Client: The target is molybdenum cofactor biosynthesis protein MoaD from Eubacteriales: MQVTVKLFGDLREGRFEEKTSELKENSRVIDVIKKHNLPLEEVAICMVNSEQAEFGRILQNQDTVAFSPPVGGM

The starting nanobody, numbered sequentially along its chain, is: EVQLVESGGGVVQPGGSLRLSCAASGFTVGSFYMSWVRQAPGKGPEWVSSITAERGKTLYADSVKGRFTISRDNSKNTLYLQMNSLRPEDTALYYCARDGFIIDGNGLYHYYDHSSQGTLVTVSS

Computed backbone of the complex, before any changes:
């Protein structure tokens, strides 16, 4: 299955801004974090299709998954 | 229905302490990025502090670092703000908010999709 992965902030450094990733069926958000070697302590915002999602969320084909470090402000 | 109900405001002398509570219903507080915001009389809203979903990392505005502590208790579905060493300039209406975020193109933006009505904190002699 394929998902679109978007990175924000310093997660982009040495990586990418947006990429299509191939995953096994029933992959979870945490599996994408591991695949792209994201530092877990820097992943503060996780979105799947414009909804905040837990690391255990099972992904579906063509999902968009976005990750961001902590951001202050409003 | 999502609701946020805050409490714990009041009048306190400079140097004093207060603990604000924000009870959540209709969602799990630990699953969302949560914030405290304050609005002083005659001023616009000012971000105070946030706690992240999942890992619970905390962030603070420079004006409150070292004096305020955000926390949550997932068993009570409640967000807290411990305010120590209070100053007259901390006088404001304090409310909690859930950040839903919006992704628009290559940007990630804050979007407080639900907030409490607010509790007044007055720091005065």
């Amino acid at each position: 299955m394929q998902v679109t992965v978007k990175l924000f902030g310093d997660l982009r450094e040495g990586r990418f801004e947006e990429k299509t990733s191939e995953l096994k069926e029933n992959s979870r958000v945490i599996d994408v974090i591991k695949k792209h070697n994201l530092p877990l302590e820097e992943v503060a915002i996780c979105m799947v299709n414009s909804e905040q999602a837990e690391f255990g969320r099972i992904l579906q084909n063509q999902d968009t998954v976005a990750f961001s470090p902590p951001v202050g402000g409003m | 229905e999502v609701q946020l109900v805050e409490s714990g405001g009041g009048v306190v002398q400079p140097g004093g302490s207060l603990r604000l509570s924000c009870a959540a219903s209709g969602f799990t507080v630990g699953s969302f990025y949560m914030s405290w915001v304050r609005q002083a009389p005659g001023k616009g809203p000012e971000w105070v502090s946030s706690i992240t979903a999942e890992r619970g990392k905390t962030l603070y505005a420079d004006s409150v670092k070292g004096r305020f502590t955000i926390s949550r208790d997932n068993s009570k579905n409640t967000l807290y703000l411990q305010m120590n060493s209070l100053r007259p300039e901390d006088t404001a209406l304090y409310y909690c908010a859930r950040d839903g975020f919006i992704i628009d193109g290559n940007g990630l933006y804050h979007y407080y999709d639900h907030s409490s009505q607010g509790t007044l904190v007055t720091v005065s002699s």

Consultant: All structures and binding effects here are computed predictions, untested by experiment.

Client: Relative to the starting nanobody, is the E54Y variant predicted to bind more tightly or more loosely?

Consultant: More tightly. The binder's E54 lies against the target's E54 and F55, putting like charges close together. Tyrosine rests on target A53 and E54 instead, and probably helps by removing that repulsion. Although some contacts elsewhere are lost, this becomes the working design.

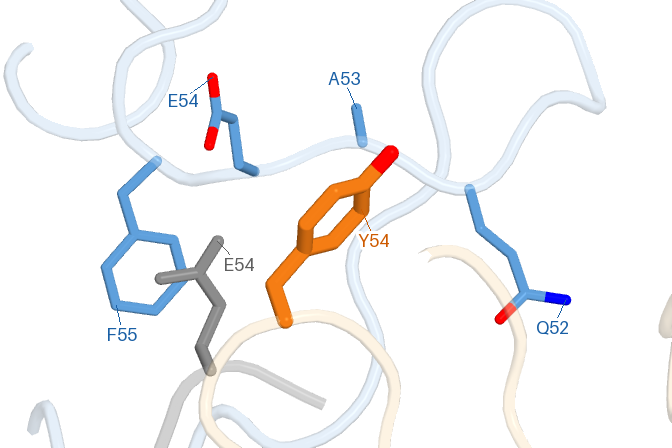
E54Y beside target Q52, A53, E54 and F55, with the old side chain gray, the new one orange and target residues blue. Dashes in these pictures mark polar contacts in a single prediction; some don't hold up in repeat predictions, and the text doesn't count them.

Client: Would Y54D, R55G and G107S disrupt binding?

Consultant: Yes, predicted binding suffers badly. Aspartate gives up the tyrosine's packing and only grazes target V43 and A44, while glycine loses the arginine's contact with target F55. Binder position 107 stays peripheral. The lost packing and the restored negative charge could both contribute.

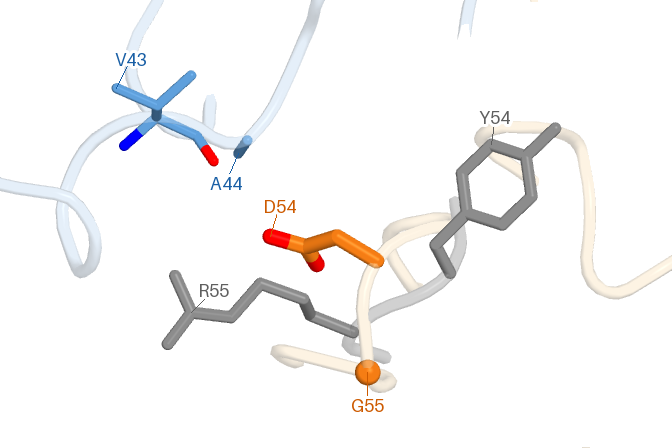
Y54D and R55G near target V43 and A44, with the old binder laid onto the new pose.

Client: Does H110R strengthen or weaken the complex?

Consultant: It weakens the modeled complex. Histidine fits against V71, G73 and M74 in the target's tail and hydrogen-bonds to the backbone of G72 and G73. Arginine engages only target V71, and binder V37, P45 and W47 all lose target M74. Histidine seems to hold the tail in place.

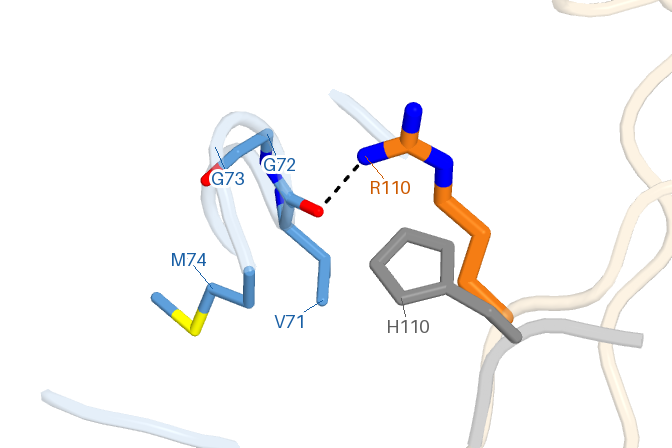
H110R beside target V71, G72, G73 and M74.

Client: Which way does affinity move with F32I, F101W and L108I?

Consultant: Downward, in the prediction. Binder position 32 still only brushes target Q52. Tryptophan keeps the phenylalanine's contacts with target I45, Q52 and V71 and adds M47, while binder I108 retains target F8 and I45 and adds S68. These contacts don't explain the decline.

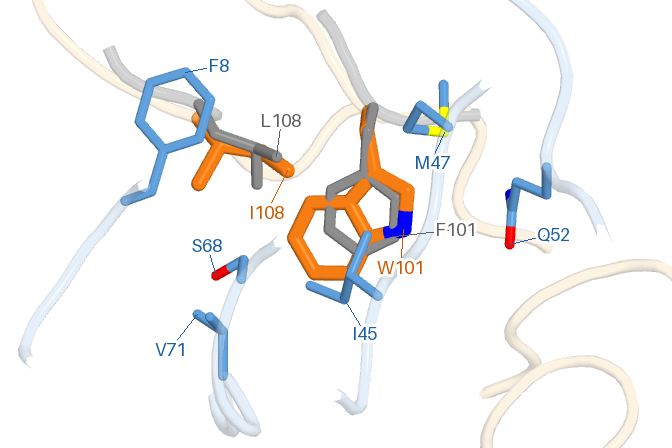
F101W and L108I among target F8, I45, M47, Q52, S68 and V71.

Client: What affinity change is expected for G105W, G107Q and H110V?

Consultant: A decrease. Binder W105 gains a backbone hydrogen bond to target K6, and position 107 stays marginal. Valine touches target V71 and M74 but lacks the histidine's hydrogen bonds, and binder V37, P45 and W47 again lose M74. The resemblance to H110R implicates H110V, without isolating it.

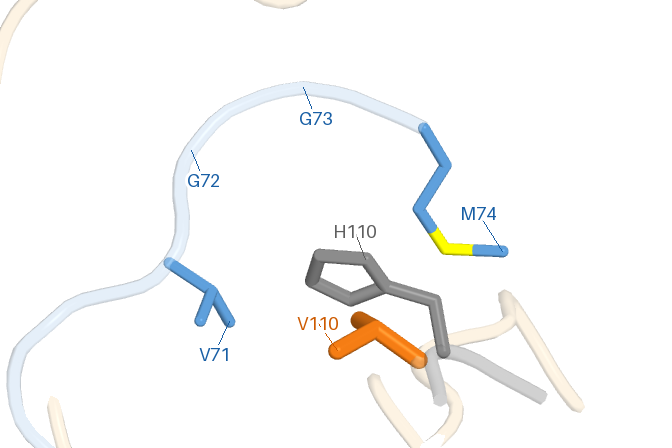
H110V alongside target V71 through M74.

Client: Does the variant with S31L, T52Q and D99L bind less well than the working design?

Consultant: Yes, it is predicted to bind far less well. Binder L31 and Q52 turn glancing contacts into packing, the former on target E54 and the latter on target A44 and P70. However, binder positions 99 and 33 both lose backbone hydrogen bonds to target Q52, which may outweigh those gains.

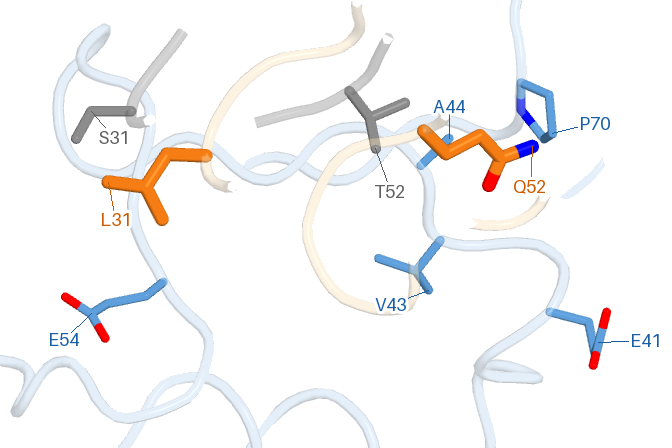
T52Q and S31L with target E41, V43, A44, E54 and P70.

Client: Do N106K, G107Y and L108M make a tighter or a looser binder?

Consultant: Neither; predicted affinity about matches the working design, which stays unchanged. Binder K106 keeps the backbone hydrogen bond to target R12 and adds a salt bridge to target E17. Methionine extends the leucine's packing to target S68, and tyrosine hardly reaches target F8. Binder F101 loses target V71, and the additions bring no net benefit.

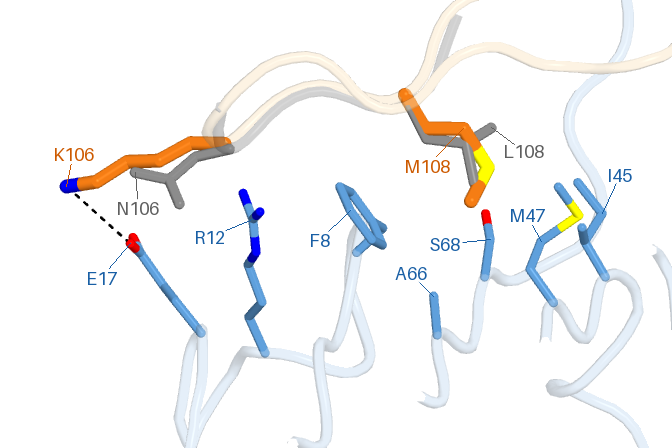
L108M and N106K with target F8, R12, E17, I45 and S68.

Client: Would K57M, N106D and Y112F disrupt binding?

Consultant: No, they enhance predicted binding, and all join the working design. Lysine only skims target E41, whereas methionine settles on target A44. Binder D106 keeps the backbone bond to target R12. Binder F112 loses the tyrosine's hydrogen bond to target G73 but stays against M74. The new nonpolar contact may help, though no mutation can be credited separately.

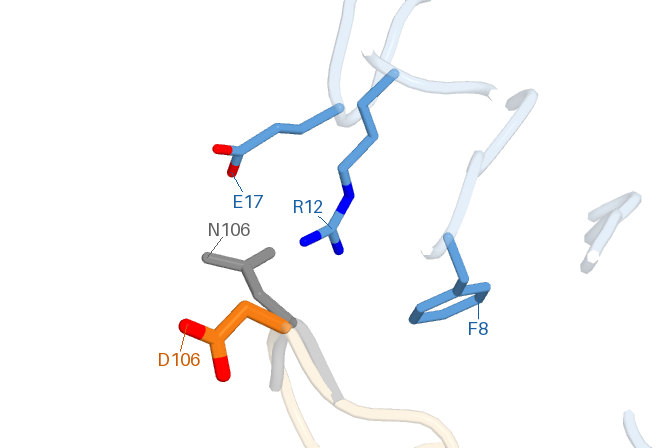
N106D near target F8, R12 and E17.

Client: Do G100D, F101R and F112I strengthen or weaken the complex?

Consultant: They weaken it greatly in the model. Arginine keeps target M47 and Q52 but loses the phenylalanine's hold on I45 and V71. Isoleucine scarcely reaches target M74, and aspartate, like the glycine before it, makes little contact. Placing charges beside a nonpolar patch while removing packing is a plausible cause.

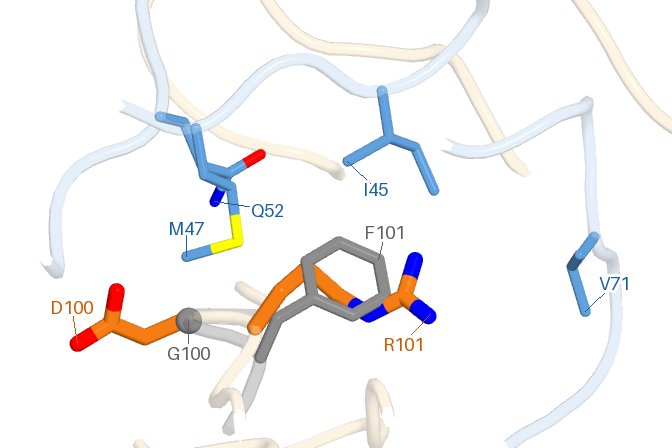
F101R and G100D beside target I45, M47, Q52 and V71.

Client: In which direction does affinity move with Y33G, G100A and I102T?

Consultant: Upward, by prediction, so these are carried forward. Binder G33 keeps the backbone hydrogen bond to target Q52 while shedding the tyrosine's contacts with target I45 and V71. Binder position 100 remains marginal, and 102 still has no lasting contact. Binder A53 now meets target Q52, perhaps because there is more room, but the contacts don't clearly explain the gain.

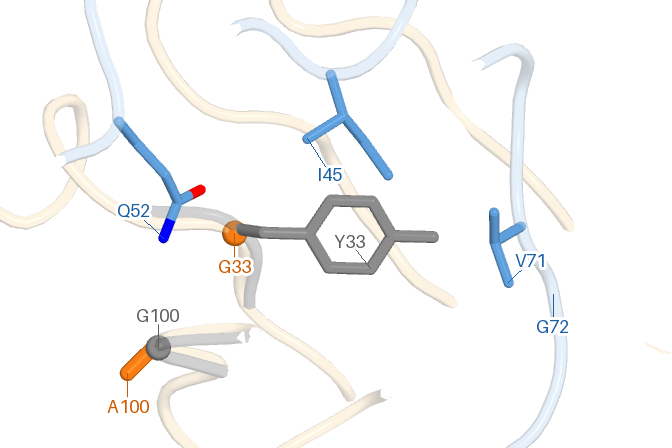
Y33G and G100A with target I45, Q52, V71 and G72.

Client: What is the expected affinity change with T52F, M57W and F112T?

Consultant: A large decrease. The new aromatic rings spread beyond target A44 to P70 and other neighbors. Yet threonine loses target M74, as do binder V37 and P45, and binder G33 loses its backbone bond to target Q52. The added bulk may displace the target just as its tail loses support.

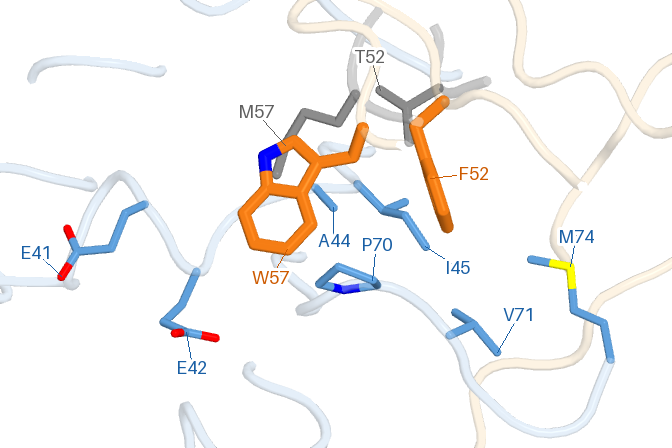
M57W and T52F among target E41, E42, A44, I45, P70 and M74.

Client: With Y54G, R55T and F101Y, does the variant bind less well?

Consultant: Yes, far less well in the prediction. Glycine forfeits the tyrosine's packing on target A53 and E54. Threonine still touches target F55 but lacks the hydrogen bonds that binder R55 now makes to the backbone of target L40 and V43. Binder Y101 keeps the phenylalanine's partners, so the other mutations are likelier causes.

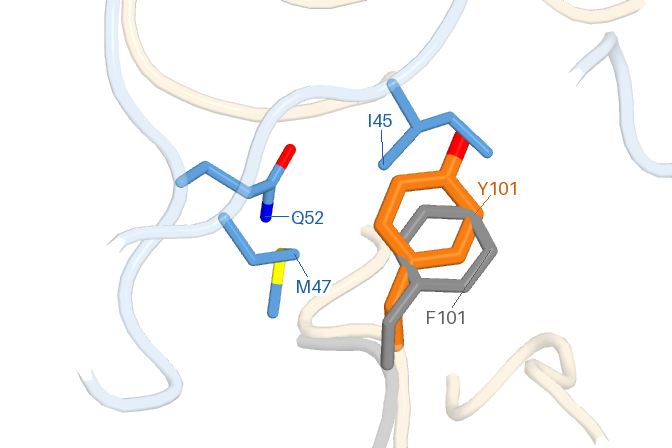
F101Y against target I45, M47 and Q52.

Client: Is the variant with Y54M, I103F and H110T tighter or looser than the working design?

Consultant: Much looser, as predicted. In the working design, binder Y54 contacts target A53 and E54, binder I103 contacts target F8, and binder H110 holds the tail. The variant cannot be placed reliably on the target, so there are no trustworthy new contacts to explain the drop.

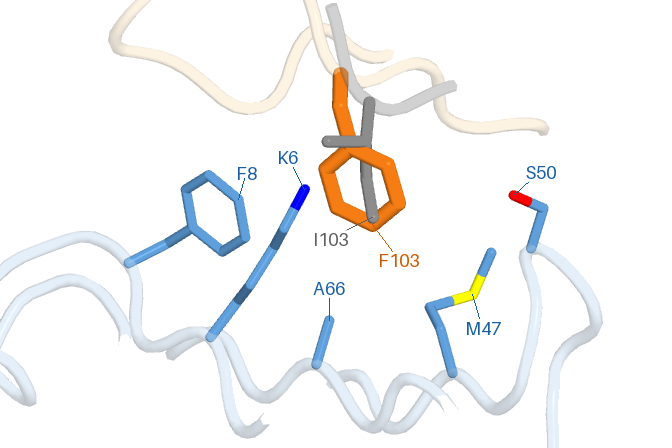
I103F with target K6, F8, M47, S50 and A66.

Client: Would F32L, Y54F and L108M disrupt binding?

Consultant: Yes, modeled binding is severely disrupted. Leucine sits more firmly on target Q52, phenylalanine keeps the tyrosine's partners, and methionine adds target M47 and S68. Elsewhere, binder H110 loses its bond to target G72, binder P45 loses target M74, and binder F101 trades target M47 for V71. These shifts may matter but hardly explain so large a fall.

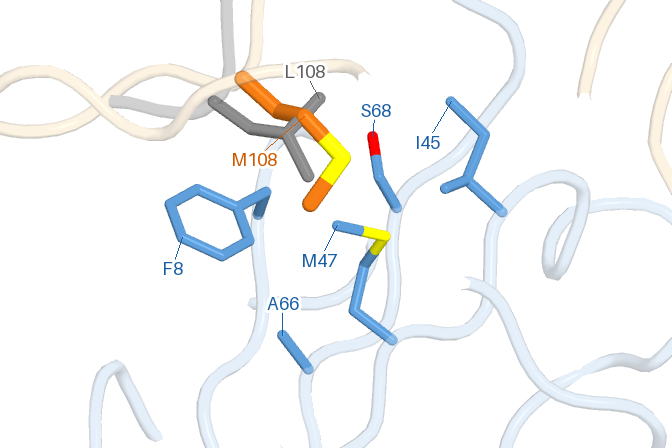
L108M among target F8, I45, M47, A66 and S68.

Client: Does Y54W strengthen or weaken the complex?

Consultant: It is predicted to do neither, so tyrosine stays. Tryptophan covers the same target residues, A53 and E54, and adds a hydrogen bond to the backbone of target Q52. The site apparently accepts a larger ring without rewarding it.

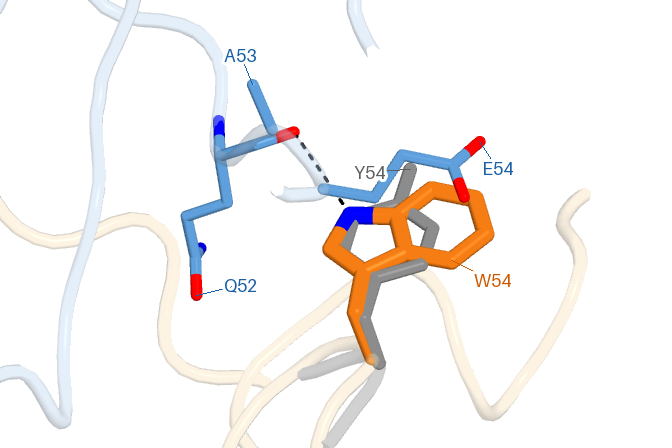
Y54W beside target Q52, A53 and E54.

Client: Which way does affinity go with F32H, F101M and H110G?

Consultant: Sharply downward in the model. Glycine removes the histidine's hydrogen bonds and packing along the tail, and binder V37 and P45 lose target M74. Methionine exchanges target Q52 for M74, while binder positions 32 and 33 also lose touch with Q52. Loosening both regions probably contributes.

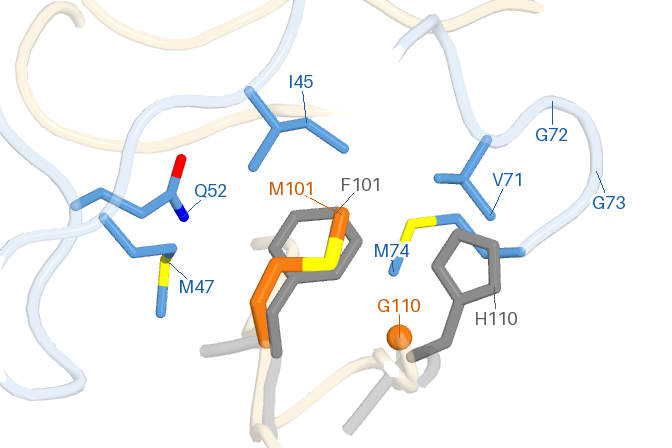
F101M and H110G with target I45, M47, Q52 and V71 through M74.

Client: Which design comes out best overall?

Consultant: The one carrying Y33G, E54Y, K57M, G100A, I102T, N106D and Y112F. It is predicted to bind far better than the starting nanobody, with a confidently modeled interface.

Its sequence is: EVQLVESGGGVVQPGGSLRLSCAASGFTVGSFGMSWVRQAPGKGPEWVSSITAYRGMTLYADSVKGRFTISRDNSKNTLYLQMNSLRPEDTALYYCARDAFTIDGDGLYHYFDHSSQGTLVTVSS

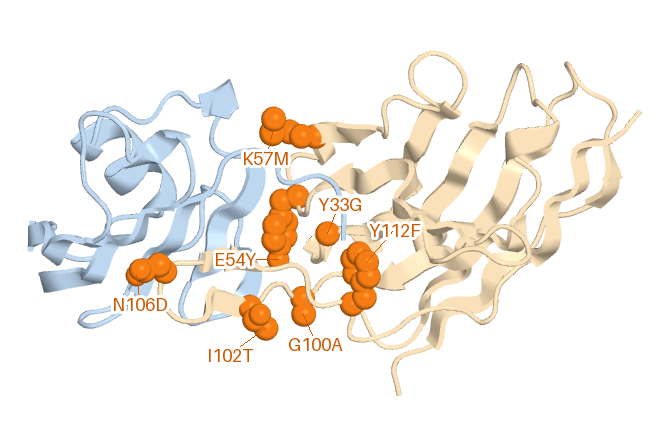
The final complex, with the target pale blue, the binder pale orange and side chains that differ from the start as orange spheres.

Client: What does this target want from a binder?

Consultant: The predictions favor a firm hold on its tail, V71 through M74. Binder H110 supplies packing and hydrogen bonds to the tail's backbone, while nonpolar binder residues V37, P45, W47 and F112 surround target M74.

On the target's strands, they favor hydrophobic side chains: binder F101 over target I45 and M47, binder I103 and L108 on target F8, and binder M57 with the compact T52 on target A44. Backbone hydrogen bonds link binder G33 and D99 to target Q52, and binder position 106, which tolerates varied side chains, to target R12. Beside target E54, binder position 54 does best with tyrosine or tryptophan, while binder R55 reaches the backbone of target L40 and V43.

The predictions argue against an acid at binder position 54 and against replacing H110. More tentatively, because the mutations come in groups, they disfavor replacing binder F101, shortening R55, enlarging T52 or removing the ring of F112. Extra contacts alone do not reliably improve predicted binding, especially when the hold on the target's tail or Q52 slips.